# Reading a nanobody interface with a bacterial PIN domain

Target, a bacterial PIN domain-containing protein: MILVDTSIWSLAFRKKQKTNTDMHIITELSELILNGRVVVIGAIRQEILSGLRDELQFQKLKNKLSIFKDIEVITQDYECAAQFYNQCRRHGIQGSHIDFLICAIAVRHRLEVFTLDQDFKHYQSYIGDCLSIYEPKS

Starting nanobody (VHH): QVQLVESGGGLVQPGGSLRLSCVASGFDLDISYVNWFRQAPGKEREFVAGVLTILDVPYYADSVKGRFTVSRDDAKNTVYLQMNSLKPEDTGVYYCKRYDLRRKILLWGQGTQVTVSS

Co-folded model of the target and the binder:
């Protein structure tokens, strides 16, 4: 199972013309969806939907996302995310609280994170090999 | 009641164009794989083209790449197959198939005849 973060979803759903590299990423996401390998968390869902001002577009995107399973978040995940935040911050690595919640969930469930955000490789440097990053096929 | 209906087939000369429509009634197509298949007389049904409607990512059989284009109209709950530069080997009955990603069920249309002949 692959935990797909907001950066991938934002690329897939934006209306702007896509480069060949963008289309490779979107095709990879399409294959993961076909194979039933995509999961999200509530925070990712919230972040995606929070970017939409138009109610019709909000409902349309909400409906598209409804087939993806949310991983249930527990107290342990929030505490683990706080520990990762503090570890990385002590080494000068900045990240959002949502980024470290994604890391905590991915570690607890042994999920790979599919993301365009290269900062996840910096997080991995201090969290360790237990954080796995999904590598798209070239 | 749920239906998937193809239309737009006909007789056309080689090099011509046709636009097929696949219209859904009683459900929406926006969470689906929608595939076009064709069946020539005496042959098995073969994949032509399709779209993942969540992402609008089209995909094509090698034999039709560059000649056929899949598109859709959300407001009309319709998927289109634009067929250009038609060849006699494109002749057959064209079927629309939908796989519902939420309910995990398949639905076939009745088919529409395409004939490419001089």

The site spans the target's helical residues Phe13, Ile26 to Leu34 and Asn63 to Ser66, plus loop residues Ile67 and Phe68. Numbering is sequential along each chain, not by an antibody scheme. Every structure and outcome here is computed, and none has been measured.

Each candidate makes swaps in the nanobody's parent sequence, the best design so far.

## Candidate 1

Problem: Weaker or stronger, the binder with I31N and L52D?

Solution: Predicted stronger. In CDR1, Ile31 lay against target Asn63, Lys64 and Ile67; Asn31 keeps the Ile67 contact and hydrogen-bonds to Asn63's backbone. In CDR2, Asp52 trades leucine's packing on target Ser30 and Ile33 for a hydrogen bond to Ser30, which binder Tyr33 now also bonds. Pairing these polar groups probably helps. Both swaps enter the parent sequence.

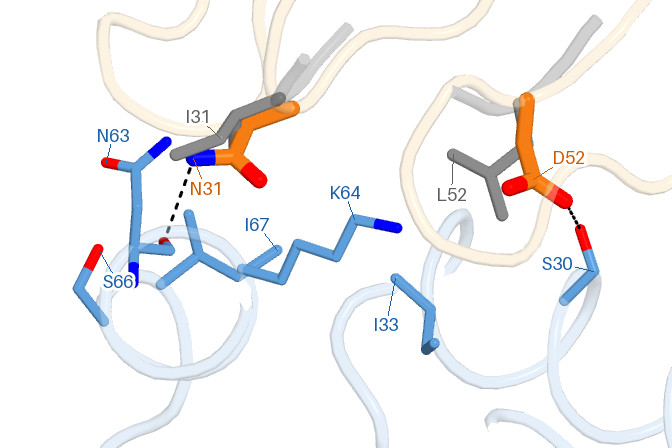
I31N and L52D near target Ser30 and Asn63, with old side chains gray, new ones orange and target residues blue. Here and below, any dashes link polar atoms that lie close in one sampled model; the text counts only contacts that most of the models share.

## Candidate 2

Problem: What would you expect from N31D and L55F?

Solution: Expect much weaker binding. Asp31 loses the bond to target Asn63, perhaps because a carboxylate cannot donate hydrogen bonds as an amide can. In CDR2, Phe55 keeps leucine's contacts with target Phe13, Ile26, Leu29, Ser30 and Ile33 and adds Trp9 and Ala12, but binder Arg102 also loses its bond to Asn63. Extra packing does not guarantee improvement.

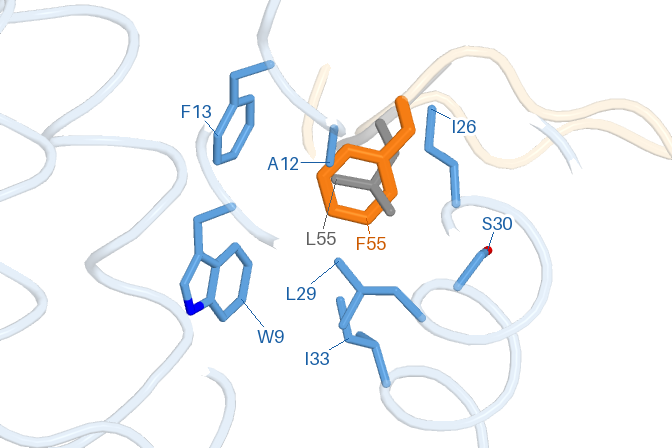
L55F among target Trp9, Ala12, Phe13 and Ile33.

## Candidate 3

Problem: Does the Y33F, D52I, T53A, I54E variant bind less well than the parent sequence?

Solution: Yes, far less well in the prediction. No reliable pose emerges, so only the old contacts offer clues. Tyr33 and Asp52 both bonded to target Ser30, which phenylalanine and isoleucine side chains cannot do. Glu54 puts charge where isoleucine met target Ile67; Thr53 made little contact.

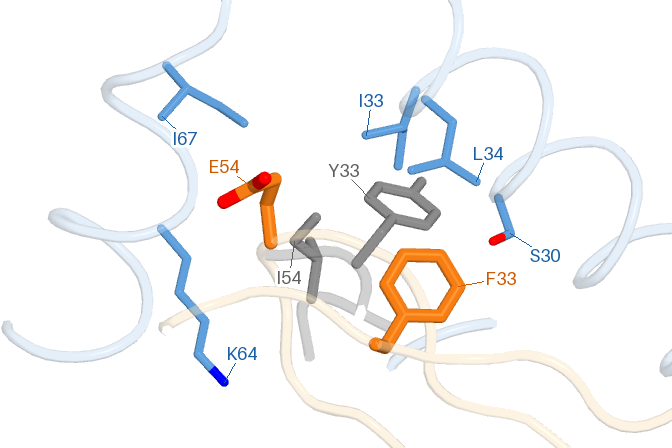
Y33F and I54E with target Ser30, Leu34 and Ile67.

## Candidate 4

Problem: Would Y33N, I54L, L101R and R102N hurt how this binder sticks?

Solution: Yes, they are predicted to hurt badly, leaving its placement uncertain. Asn33 may be too short to span target Ser30 and Leu34. In CDR3, Leu101 had packed against target Ile67, and Arg102 had bonded to Asn63 and Ser66. Conservative I54L cannot be judged separately.

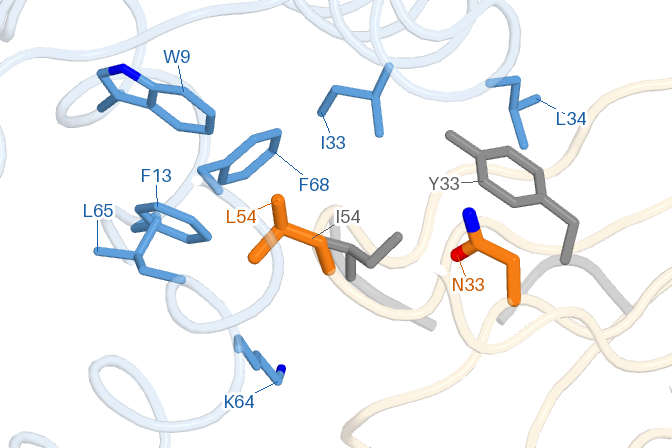
I54L and Y33N near target Phe13, Leu34 and Lys64.

## Candidate 5

Problem: Weaker or stronger with L55N and L101V?

Solution: Much weaker, the model predicts, with no dependable pose. Leu55 filled the largely hydrophobic patch around target Phe13, Leu29 and Ile33, a poor setting for an amide. The shorter Val101 may also miss target Ile67.

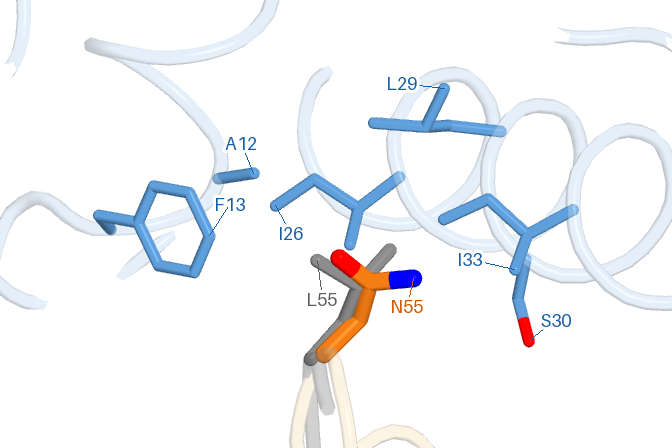
L55N, overlaid on the parent's pose, beside target Phe13, Leu29 and Ile33.

## Candidate 6

Problem: What would you expect if D52L and D56N were applied?

Solution: Expect far weaker binding; the complex is no longer confidently modelled. Leu52 cannot keep aspartate's bond to target Ser30, and Asn56 removes a negative charge near target Lys64. The starting design did dock with Leu52, so that swap alone may not explain the result.

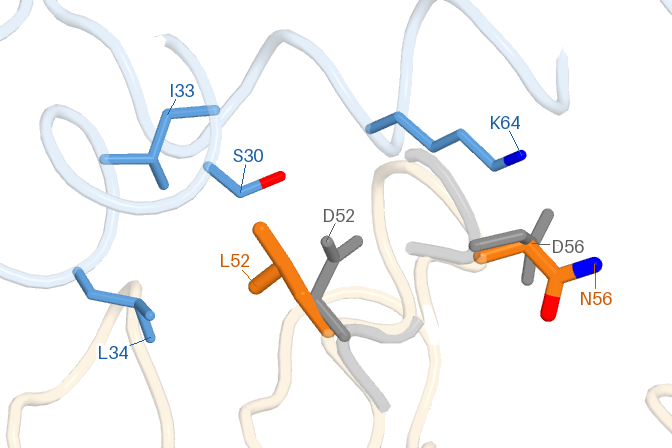
D52L and D56N with target Ser30 and Lys64.

## Candidate 7

Problem: Does the Y33V, I54L, Y99S, R102N variant bind less well?

Solution: Yes, predicted binding falls sharply, and the pose is unresolved. Tyr33 and CDR3's Tyr99 both rested on target Leu34, which smaller replacements probably leave uncovered. Valine also lacks tyrosine's hydrogen-bonding group, and Asn102 has less reach than arginine. I54L's effect is again obscured.

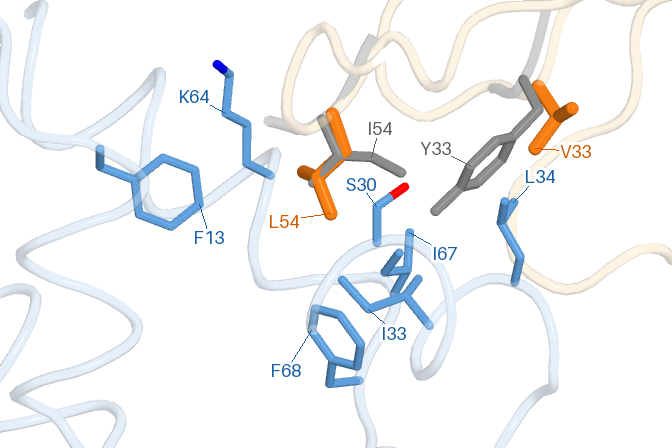
I54L and Y33V near target Phe13, Leu34 and Ile67.

## Candidate 8

Problem: Would N31S and T53D hurt binding?

Solution: Yes, they are predicted to hurt, though less severely. Ser31, perhaps too short, loses the bond to target Asn63 and only grazes Ile67. Asp53, like threonine, hardly meets target Lys64, so its charge gains no salt bridge. Binder Val57 also loses contact with target Thr27 and Ser30.

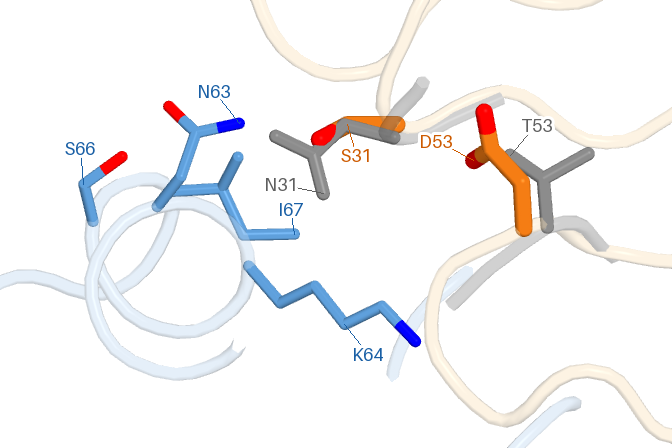
N31S and T53D near target Asn63, Lys64 and Ile67.

## Candidate 9

Problem: Weaker or stronger with N31Y, I54M, L55T and R102S?

Solution: Predicted much weaker, with no trustworthy placement. Asn31 and Arg102 were both partners of target Asn63, and their replacements differ greatly in size. Small, polar Thr55 probably underfills leucine's patch. Met54 remains hydrophobic, and its contribution is unclear.

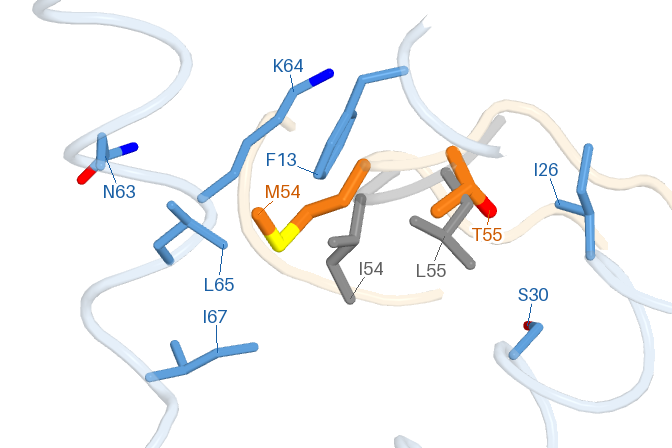
L55T and I54M, overlaid on the parent's pose, near target Phe13, Ile26 and Ile67.

## Candidate 10

Problem: What would you expect from Y33S, I54E, D56S and V57S?

Solution: Expect a large loss of binding, with no settled pose. Tyr33, Ile54 and Val57 supplied nonpolar surface to target Leu34, Ile67 and Ile26 respectively, which serine and glutamate probably replace poorly. Ser56 also removes the charge near target Lys64.

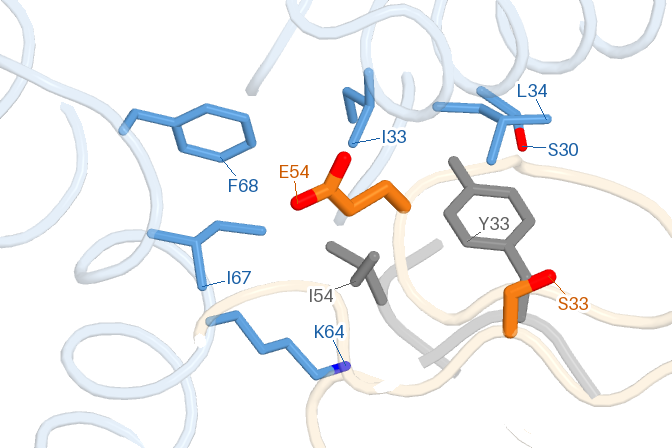
Y33S and I54E, overlaid on the parent's pose, with target Ser30, Leu34 and Ile67.

## Candidate 11

Problem: Does the Y33S, V57L, L101Y, R102K variant bind less well?

Solution: Yes, far less well by prediction, and the docking is uncertain. Ser33 likely cannot bridge target Ser30 and Leu34. Leu57 and Tyr101 add bulk near target Ile26 and Ile67 respectively, while Lys102 preserves the charge. No single swap can be blamed.

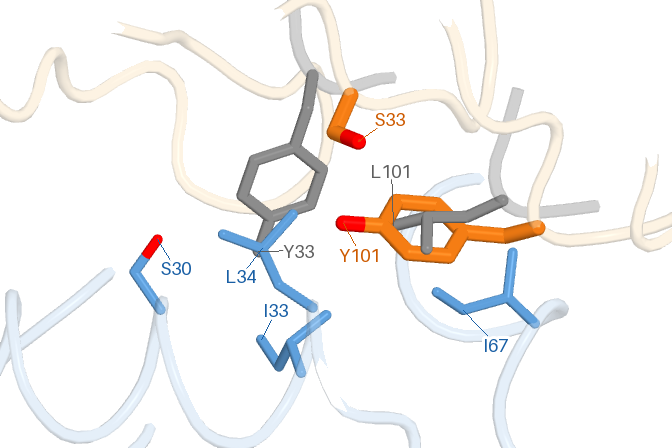
L101Y and Y33S with target Ser30, Leu34 and Ile67.

## Candidate 12

Problem: Would D30R, I54Y, L55W and V57Q hurt binding?

Solution: Yes, a steep drop is predicted, without a credible pose. Large rings at 54 and 55 may crowd the surface between target Ile33 and Ile67. Gln57 brings an amide to valine's place against target Ile26, and Arg30 reverses a charge that only brushed target Asn63.

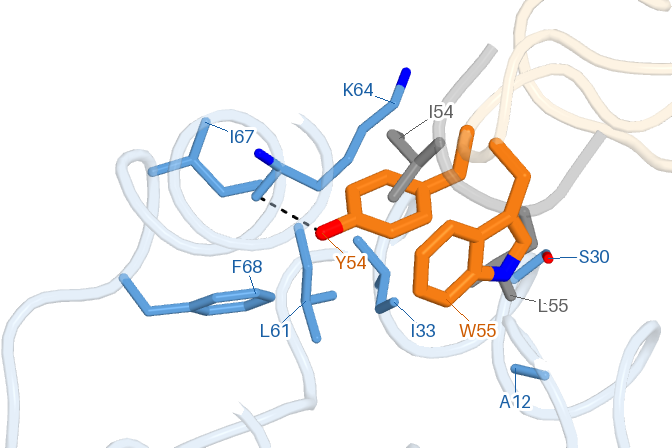
L55W and I54Y near target Ala12, Ile33 and Phe68.

## Candidate 13

Problem: Weaker or stronger with D30Y, I54R, L101Y and R102Y?

Solution: Predicted far weaker, and the binder cannot be placed reliably. Ile54 and Leu101 both packed on target Ile67, where a charge and a bulky ring may fit poorly. Tyr102 may miss arginine's bonds to target Asn63 and Ser66. Position 30 was peripheral.

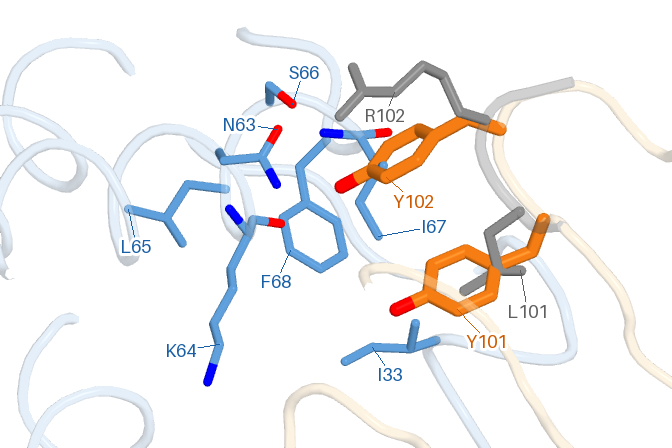
R102Y and L101Y, overlaid on the parent's pose, near target Asn63, Ser66 and Ile67.

## Candidate 14

Problem: What would you expect from Y33R and R103T?

Solution: Expect stronger binding, probably. Like tyrosine, Arg33 bonds to target Ser30 and packs on Leu34. It gives up the Ile33 contact and the bond to Leu34's backbone but gains a salt bridge to Glu31, a plausible source of the improvement. Binder Leu101 shifts from target Ile67 to Leu34. Position 103 makes no lasting contact before or after. Both swaps join the parent sequence.

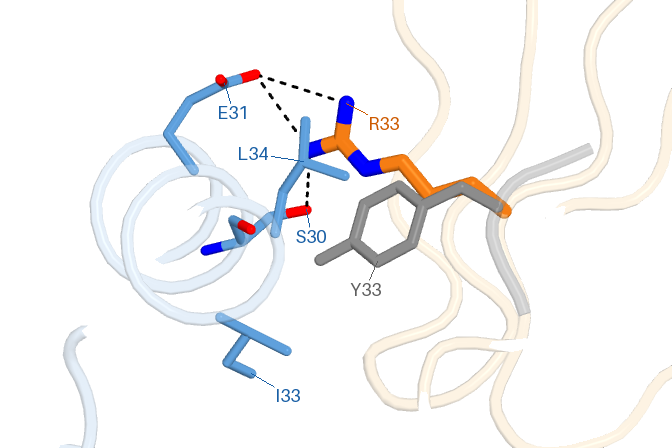
Y33R with target Ser30, Glu31 and Leu34.

## Candidate 15

Problem: Does the I54L, R102K, I105E, L106E variant bind less well?

Solution: No, it is predicted to bind better. Leu54 keeps isoleucine's backbone bond to target Lys64 and extends its packing from Ile67 to Phe13, Lys64 and Phe68, suggesting that its branching fits better. Lys102 still rests on target Ile67 but loses the Ser66 bond. CDR3 positions 105 and 106 have no steady contacts either way. All four swaps are kept, although I54L and R102K appeared earlier in losing combinations.

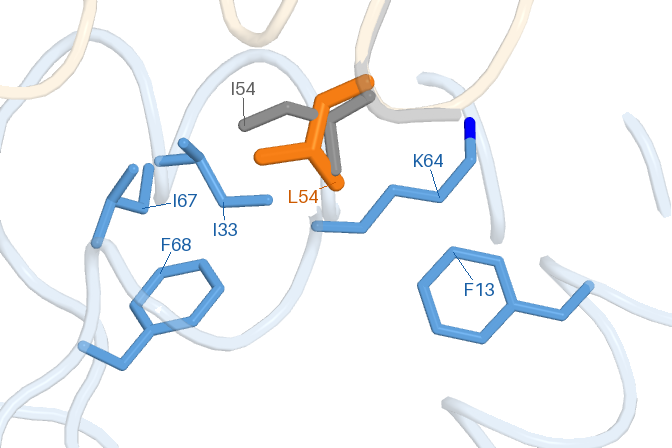
I54L among target Phe13, Lys64, Ile67 and Phe68.

## What the target favors

Candidate 15 is the best overall, with a confidently modelled interface and far better predicted binding than the start.

Final sequence: QVQLVESGGGLVQPGGSLRLSCVASGFDLDNSRVNWFRQAPGKEREFVAGVDTLLDVPYYADSVKGRFTVSRDDAKNTVYLQMNSLKPEDTGVYYCKRYDLKTKEELWGQGTQVTVSS

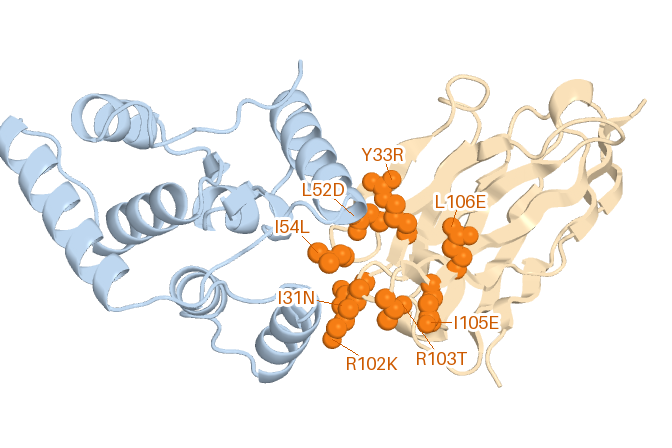
The final complex, with the target pale blue, the binder pale orange and side chains changed from the start as orange spheres.

The predictions favor a hydrophobic center of binder Leu54 and Leu55, covering target Phe13, Leu29, Ile33, Ile67 and Phe68. Binder Val57 meets target Ile26, Tyr99 and Leu101 cover Leu34, and the long Lys102 side chain lies on Ile67.

Around that center they favor matched polar groups: binder Asn31 for target Asn63's backbone, Asp52 for Ser30, Arg33 for Ser30 and Glu31, and Asp56 for a salt bridge to Lys64.

They disfavor short or purely nonpolar residues at binder position 33, charges or rings at 54, polar or aromatic residues at 55, and replacing Asn31 or Asp52. Because every candidate combined swaps, these preferences remain inferences.